# An antibody Fv against a DUF4286 family protein

The starting design is an antibody Fv that sits mainly along one helix of its target, a DUF4286 family protein from Bacteroidales. All structures and binding effects described here are computed, and none has been measured.

Target: MLAYNITFTMDYNVVNFWEQWIVQKFFPMMLETSLHSPKIFKVYTNATEQRIFTVQFLVESFSDYDSFQKDNEAAIIKQLAKTFGNDVVCFTSFIQEISLE

Starting Fv: VH: QVQLQESGPGLVKPSETLSLTCTVSGYSYRKGSMLGWIRQPPGKGLEWIGSINQGELSLYNPSLKTRVTISVDTSKNQFSLKLSSVTAADTAVYYCARKVVKGSFVSDGEYEVEEIWGQGTMVTVSS VL: QSALTQPPSASGSPGQSVTISCTGTSSDAGDLYYVSWYQQHPGKAPKLMIYEVSKRPSGVPDRFSGSKSGNTASLTVSGLQAEDEADYYCSSLFSLGNPVFGGGTKLTVL

Co-folded model of the target and the binder:
């Protein structure tokens, strides 16, 4: 299994804006790429003023990831900064499942 | 020329399950498309029921969530609504809709939204 | 009542402009970042007129425009025509996966 993760960190008072953006713009556009099967995870933390969400997509191959990254990742980060300024920041990871048979 | 058509029984008895199918014709599969159900009681406003895409993102109206199932059959170009335990309050015109966001991340706001609704089907809940 | 408040009616004469408001009930301006507007003629399905506050789908005349100020979104119909007589609904999202429609505004062309 290969997955692409984006972890968003934001202040609690921009969560409604981020939720609207994620559903109305981000997911439709991400799902036009080779990435698929999105999941949203709420990341629990002791900080009462912060909200952290990890969005995960499945990736079929390293080639699909390379093409996605080349064509999309910088533009996603730029659009996030234009939409939210510094109110929402993210980091990304590309992960491979290691079988524990 | 994408078109949507709702089908299903126009009369449902109280406590039973309302079941509708939306058939999408002229369909070119779009992984990012959202497929949704909306209803409108006679003489009243619109109420969103829920939406799904084929990436398995399901979004449901919280007031209906415990009674609603939305599913997709890509081999038949259909998606369906099931609403359990219906009452007279569920009497409405039921619409299906398809929304596609076509765009590029490299272009700020240069994207198109295509949204097409079915003509609607009246469902009456009565004994 | 819905979380989006619209006036129940609006009216104008042919050629004039009419503005329909849509006000969120949350204290949070986030309620209106992705407002859509729908037009519905009697017996017909709704048609998307505006999305993302101010953008028009292909085929929608530019006399339909949208804007937002604070917690109020507005649909303006300029050069009013008889066929603009319809019900108009705003819509937005509340939390993940909770789209809400306003109560609707009946626009009458005098």
């Amino acid at each position: 299994m290969l997955a692409y993760n984006i972890t968003f960190t934001m202040d609690y008072n921009v969560v409604n804006f981020w939720e609207q953006w994620i559903v109305q713009k981000f997911f439709p556009m991400m799902l036009e790429t080779s990435l698929h099967s999105p999941k949203i995870f709420k990341v629990y933390t002791n900080a009462t003023e912060q909200r952290i969400f990890t969005v995960q997509f499945l990736v079929e191959s390293f080639s699909d990831y390379d093409s996605f990254q080349k064509d999309n990742e910088a533009a996603i980060i730029k659009q996030l900064a234009k939409t939210f300024g510094n109110d929402v920041v993210c980091f990304t990871s590309f992960i491979q499942e290691i079988s524990l048979e | 020329q994408v078109q949507l058509q709702e089908s299903g029984p126009g009369l449902v008895k109280p406590s039973e399950t309302l079941s509708l199918t939306c058939t999408v014709s002229g369909y070119s599969y779009r992984k990012g498309s959202m497929l949704g159900w909306i209803r409108q009681p006679p003489g009243k406003g619109l109420e969103w029921i829920g939406s799904i895409n084929q990436g398995e993102l399901s979004l449901y109206n919280p007031s209906l969530k415990t009674r609603v199932t939305i599913s997709v059959d890509t081999s038949k170009n259909q998606f369906s609504l099931k609403l359990s335990s219906v009452t007279a309050a569920d009497t409405a015109v039921y619409y299906c809709a398809r929304k596609v966001v076509k765009g590029s991340f490299v272009s700020d706001g240069e994207y198109e939204v295509e949204e097409i609704w079915g003509q609607g089907t009246m469902v009456t809940v009565s004994s | 009542q819905s979380a989006l408040t619209q006036p129940p009616s609006a009216s104008g004469s042919p050629g004039q402009s009419v503005t329909i408001s849509c006000t969120g009930t949350s204290s949070d301006a986030g309620d209106l970042y992705y407002v859509s507007w729908y037009q519905q003629h009697p017996g017909k399905a709704p048609k998307l007129m505006i999305y993302e506050v101010s953008k028009r789908p292909s085929g929608v005349p530019d006399r339909f425009s949208g804007s937002k100020s604070g917690n109020t979104a507005s649909l303006t119909v300029s050069g009013l025509q008889a066929e603009d007589e319809a019900d108009y609904y705003c819509s937005s999202l509340f939390s993940l996966g909770n789209p809400v429609f306003g109560g609707g505004t009946k626009l009458t062309v005098l």

Numbering runs sequentially along each chain, with antibody residues marked VH or VL. VL covers the early part of the helix, around target Phe17 and Gln20. VH covers its far end and the following loop, while CDR-H3 reaches across to a second helix. Each candidate is made from, and compared with, the best design so far, called the template.

## The CDR-H3 tip and CDR-L1

The first candidate mutates VH Phe105 to Trp. The phenylalanine lies between the two helices, against target Met29, Met30, Asn72, Ala75 and Ile76. The mutation is predicted to stabilize the complex, and this becomes the template. Tryptophan gives up Ala75 but reaches target Phe26 and Gln79, so its larger ring probably fills this mostly hydrophobic groove better.

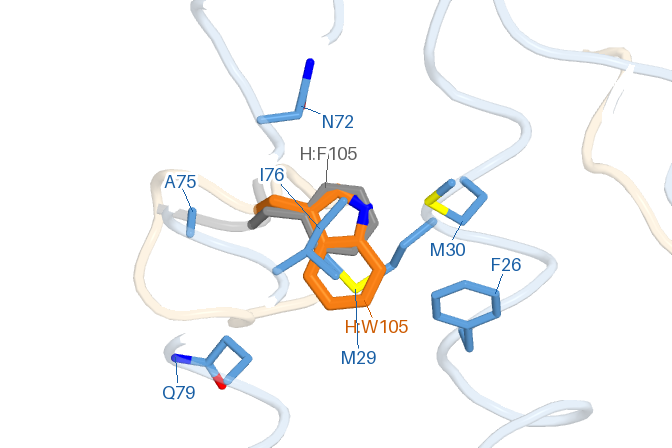
VH Phe105 (gray) to Trp (orange), with target residues in blue, including Phe26, Met29, Met30 and Ile76. Only one of the repeated predictions is pictured each time, with dashes for its possible hydrogen bonds; the text goes by what most predictions agree on, which may be fewer bonds.

Next, VL Tyr33 to Ser changes a residue that rests against target Phe17 and Gln20 and makes a backbone hydrogen bond with the latter. This is predicted to destabilize the complex strongly. Serine only grazes both residues and the bond is lost, suggesting that the ring both covers Phe17 and positions the loop.

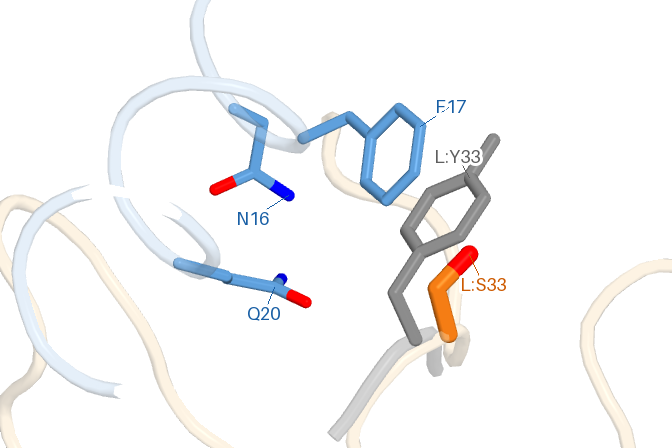
VL Tyr33 to Ser, beside target Asn16, Phe17 and Gln20.

## CDR-H2 and the base of CDR-H3

VH Gly55, which just brushes target Ser37 and Pro38, is mutated to Arg. The prediction is a large destabilization. The candidate cannot be placed reliably, so there are no contacts to interpret, but there may be little room for a side chain so near the target loop.

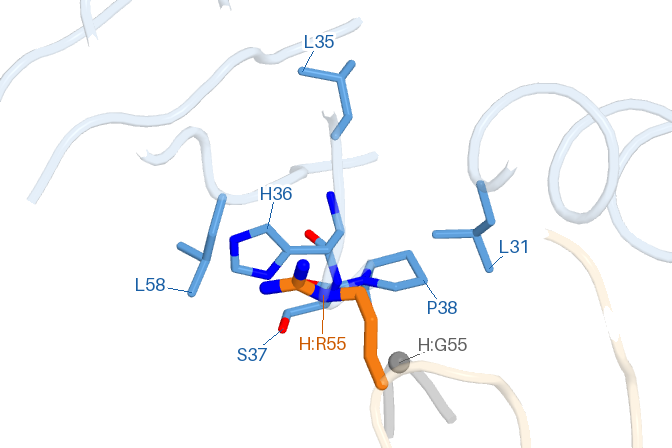
VH Gly55 to Arg, overlaid on the template's pose near target His36, Ser37 and Pro38.

The next candidate combines VH Asn53 to Phe, VH Lys99 to Arg and VH Glu112 to Arg. Asn53 touches target Leu31, Lys99 hydrogen bonds to target Gln24, and Glu112 has no lasting contact. Together they are predicted to stabilize the complex, and all are carried forward. Phe53 spreads over target Phe27, Pro28 and Leu31, Arg99 keeps the Gln24 bond, and Arg112 stays clear of the target. Covering that nonpolar patch is a plausible source of the gain, though no mutation is tested alone.

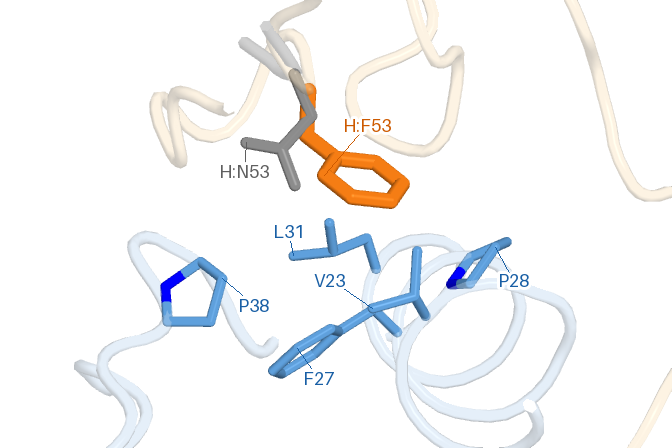
VH Asn53 to Phe, with target Phe27, Pro28 and Leu31.

## The two ends of the helix

VL Leu93 to Asp replaces a side chain lying against target Gln20 and Val23. The complex is predicted to be destabilized. Aspartate makes only glancing contact, and its charge is probably a poor match for the valine.

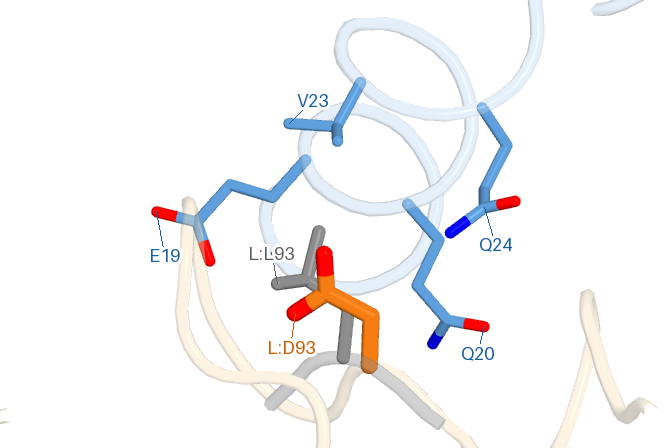
VL Leu93 to Asp, near target Gln20, Val23 and Gln24.

At the other end, VH Lys31 is mutated to Tyr. The lysine leans on target Leu31 and His36 and hydrogen bonds to the backbone of Leu31 and Thr33. This too is predicted to destabilize the complex. Tyrosine loses those bonds and scarcely reaches Leu31. A flexible chain ending in an amine likely suits the carbonyls exposed where the helix ends.

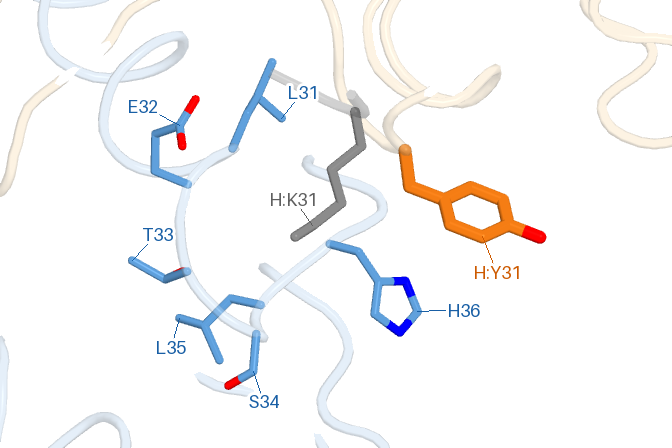
VH Lys31 to Tyr, beside target residues Leu31 through His36.

## The CDR-H3 flank and the VL loops

VH Tyr111 to His is paired with VL Asp28 to Ser. The tyrosine contacts target Lys25 and Met29, while the aspartate has no consistent partner. Predicted stability is essentially unchanged, and the template stays. Histidine keeps Lys25 but loses Met29, and serine finds no partner either, so this contact with Met29 appears dispensable.

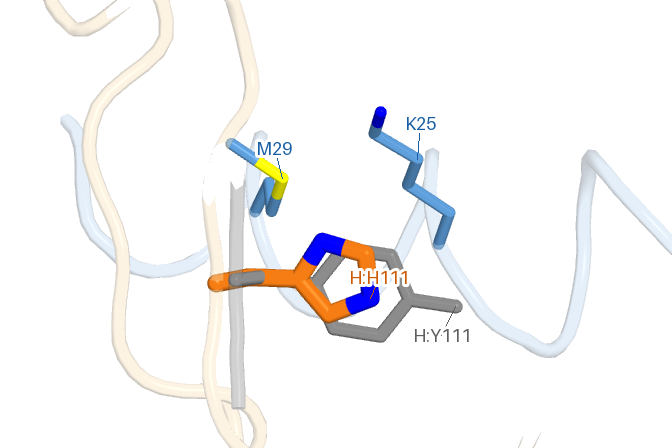
VH Tyr111 to His, with target Lys25 and Met29.

Another candidate makes VL Leu32 to Ile and VL Tyr33 to Asp, changing a residue that skims target Gln20 and the ring that covers Phe17. The pair is predicted to destabilize the complex. Ile32 remains marginal, while Asp33 still touches Phe17 but loses its hold on Gln20. Given the serine result, the missing ring is the likelier cause.

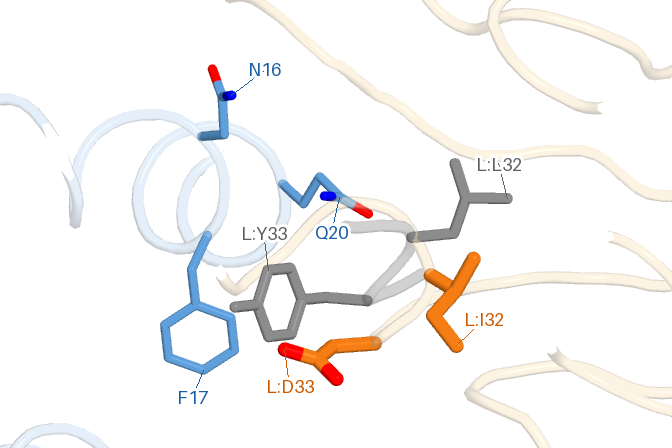
VL Leu32 to Ile and VL Tyr33 to Asp, near target Phe17 and Gln20.

VL Ser92, at the fringe of target Gln20, is mutated to Tyr. No appreciable change in stability is predicted, and the mutation is not kept. The ring does settle against Gln20, but VL Leu93 loses target Val23 as VH residues pick it up. Contacts seem to be largely redistributed.

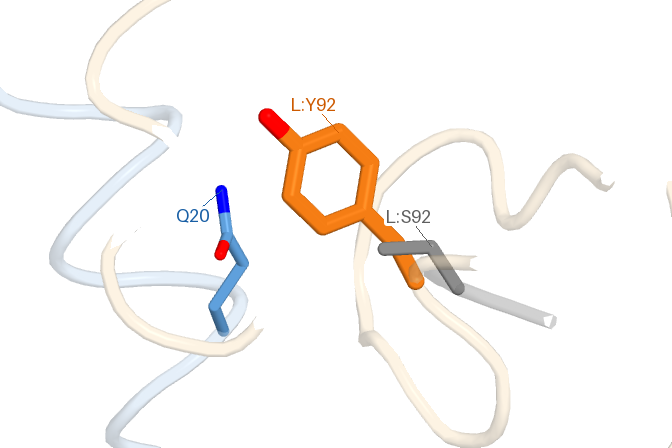
VL Ser92 to Tyr, next to target Gln20.

VH Gly109 to Asp comes with VL Leu96 to Ala. The glycine's backbone hydrogen bonds to target Lys25, and the leucine touches target Glu19 and Ile40. The complex is predicted to be about as stable as before, so the template stands. Asp109 loses the Lys25 bond, while Ala96 trades packing for a backbone hydrogen bond with Glu19. Either the lost contacts matter little or new ones compensate.

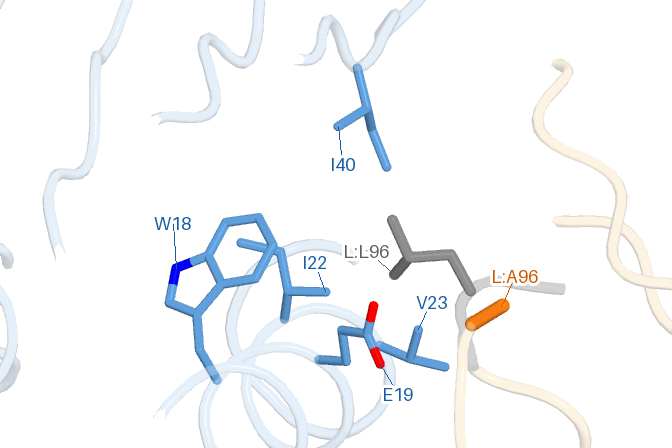
VL Leu96 to Ala, with target Glu19, Val23 and Ile40.

## The rim of the interface

Here the mutations are VH Gly32 to Phe, VH Leu57 to Ile and VH Ser104 to Arg. Gly32 lies just off target Pro28, Leu31 and Glu32, Leu57 contacts target Phe27, and Ser104 grazes target Met29. The combination is predicted to destabilize the complex. Ile57 adds target Pro38, but neither large newcomer gains a firm contact. VH Arg30 loses its salt bridge to Glu32, and VH Lys31 its bond to Leu31. Bulk at position 32 may displace CDR-H1, although this candidate cannot isolate the cause.

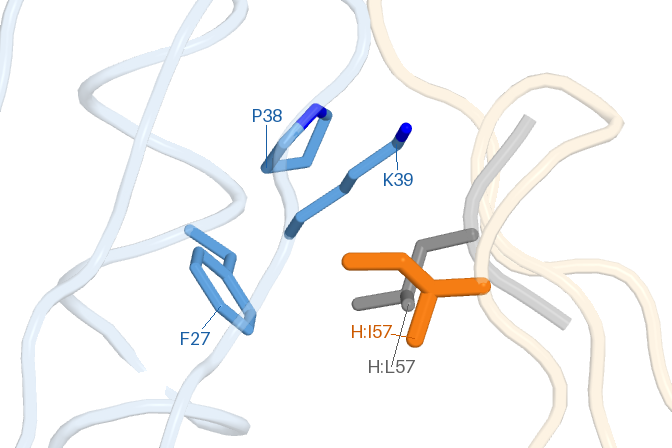
VH Leu57 to Ile, near target Phe27, Pro38 and Lys39.

In CDR-L1, VL Ala29 to Val, VL Leu32 to Ser and VL Tyr33 to Glu are made together. Ala29 has a backbone hydrogen bond to target Asn16, Leu32 skims Gln20, and Tyr33 engages Phe17 and Gln20. Destabilization is predicted. Ser32 gains a hydrogen bond to Gln20, but Val29 loses Asn16, Glu33 retains only Phe17, and VL Tyr34 loses its own Gln20 bond. The new polar contact apparently cannot make up for a loosened loop.

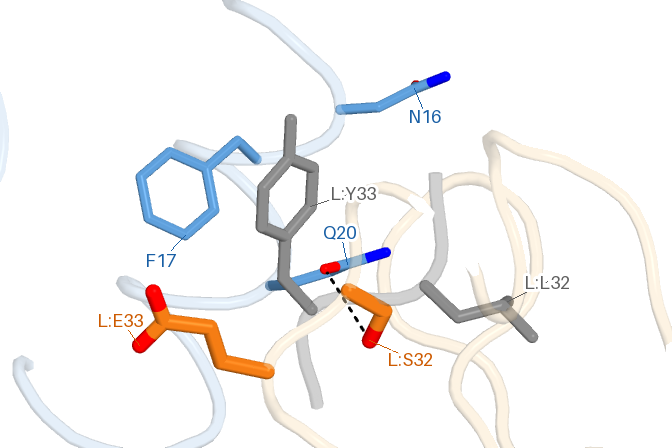
VL Leu32 to Ser and VL Tyr33 to Glu, beside target Asn16, Phe17 and Gln20.

VH Glu56 to Gly is combined with VL Phe94 to Leu. The glutamate has no persistent contact, and the phenylalanine only brushes target Asn16 and Glu19. This candidate is predicted to stabilize the complex and becomes the template. Gly56 comes lightly against target Pro38, and the Leu94 backbone hydrogen bonds to Asn16. Smaller side chains may let the loops settle closer, but these modest contacts do not clearly explain the gain or apportion it.

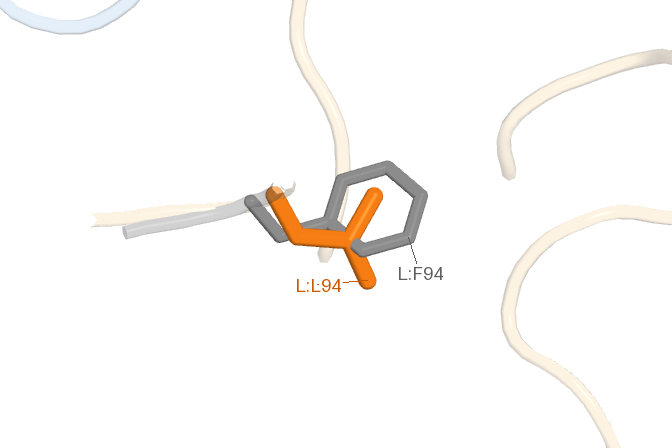
VL Phe94 to Leu, with no target residue near enough to be drawn.

## Around target Phe27 and Leu31

The next candidate takes VH Phe53 to Asn, VH Gly109 to Pro and VL Tyr33 to Glu. These residues respectively cover the target's Phe27 patch, bond to Lys25, and engage Phe17 and Gln20. The complex is predicted to be greatly destabilized, and no dependable binding geometry emerges. Removing both rings could account for this, and proline may also strain CDR-H3.

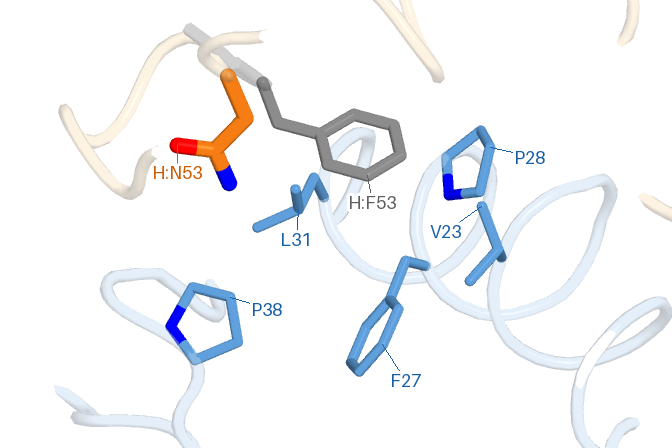
VH Phe53 to Asn, superimposed on the template's pose near target Phe27, Pro28 and Leu31.

VH Lys31 to Ile and VH Phe53 to Ser alter the lysine that bonds to the backbone of target Thr33 and Leu35 and the ring over Phe27, Pro28 and Leu31. They are predicted to destabilize the complex sharply. Both replacements make only faint contact around Leu31. Isoleucine has no side-chain donor and serine is too small to cover the patch, so both losses probably contribute.

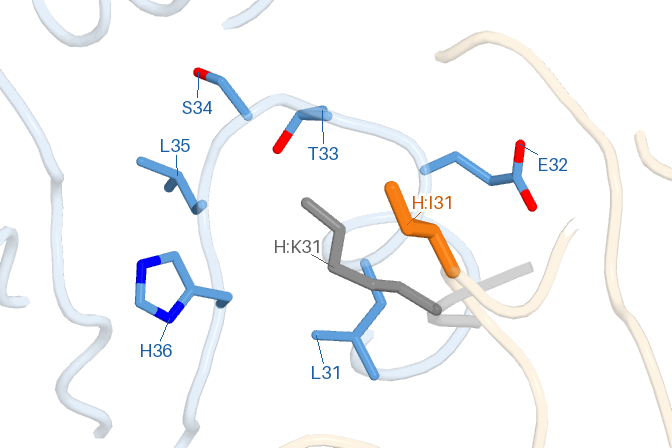
VH Lys31 to Ile, beside target residues Leu31 through His36.

## What the target asks of a binder

The best design carries VH Phe53, Gly56, Arg99, Trp105 and Arg112, with VL Leu94. It is predicted to form a far more stable complex than the starting Fv, with moderate confidence in the modelled interface.

Final Fv: VH: QVQLQESGPGLVKPSETLSLTCTVSGYSYRKGSMLGWIRQPPGKGLEWIGSIFQGGLSLYNPSLKTRVTISVDTSKNQFSLKLSSVTAADTAVYYCARRVVKGSWVSDGEYRVEEIWGQGTMVTVSS VL: QSALTQPPSASGSPGQSVTISCTGTSSDAGDLYYVSWYQQHPGKAPKLMIYEVSKRPSGVPDRFSGSKSGNTASLTVSGLQAEDEADYYCSSLLSLGNPVFGGGTKLTVL

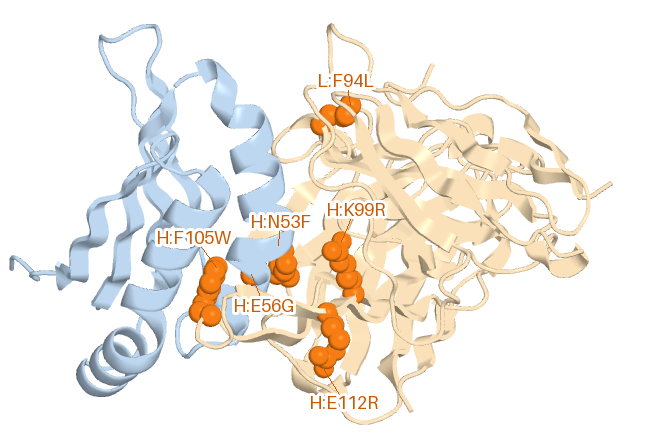
The final complex, with the target pale blue, the Fv pale orange and the mutated side chains as orange spheres.

The predictions favor aromatic rings over the target's nonpolar surfaces: tryptophan at VH 105 between the helices, tyrosine at VL 33 against Phe17 and, on less direct evidence, phenylalanine at VH 53 over Phe27, Pro28 and Leu31. They also favor leucine at VL 93 beside target Val23, and lysine at VH 31 for the backbone at the helix end. The final model retains polar links from VH Arg30 to target Glu32, VH Arg99 to Gln24, VH Asp108 to Lys82, and the CDR-L1 backbone to Gln20.

VH 109 and 111 and VL 28, 92 and 96 tolerate some change. The predictions argue against small or acidic replacements for VL Tyr33, aspartate at VL 93, hydrophobic replacements for VH Lys31, and a bulky, charged side chain at VH 55, whose glycine meets the backbone of target Ser37 in the final model.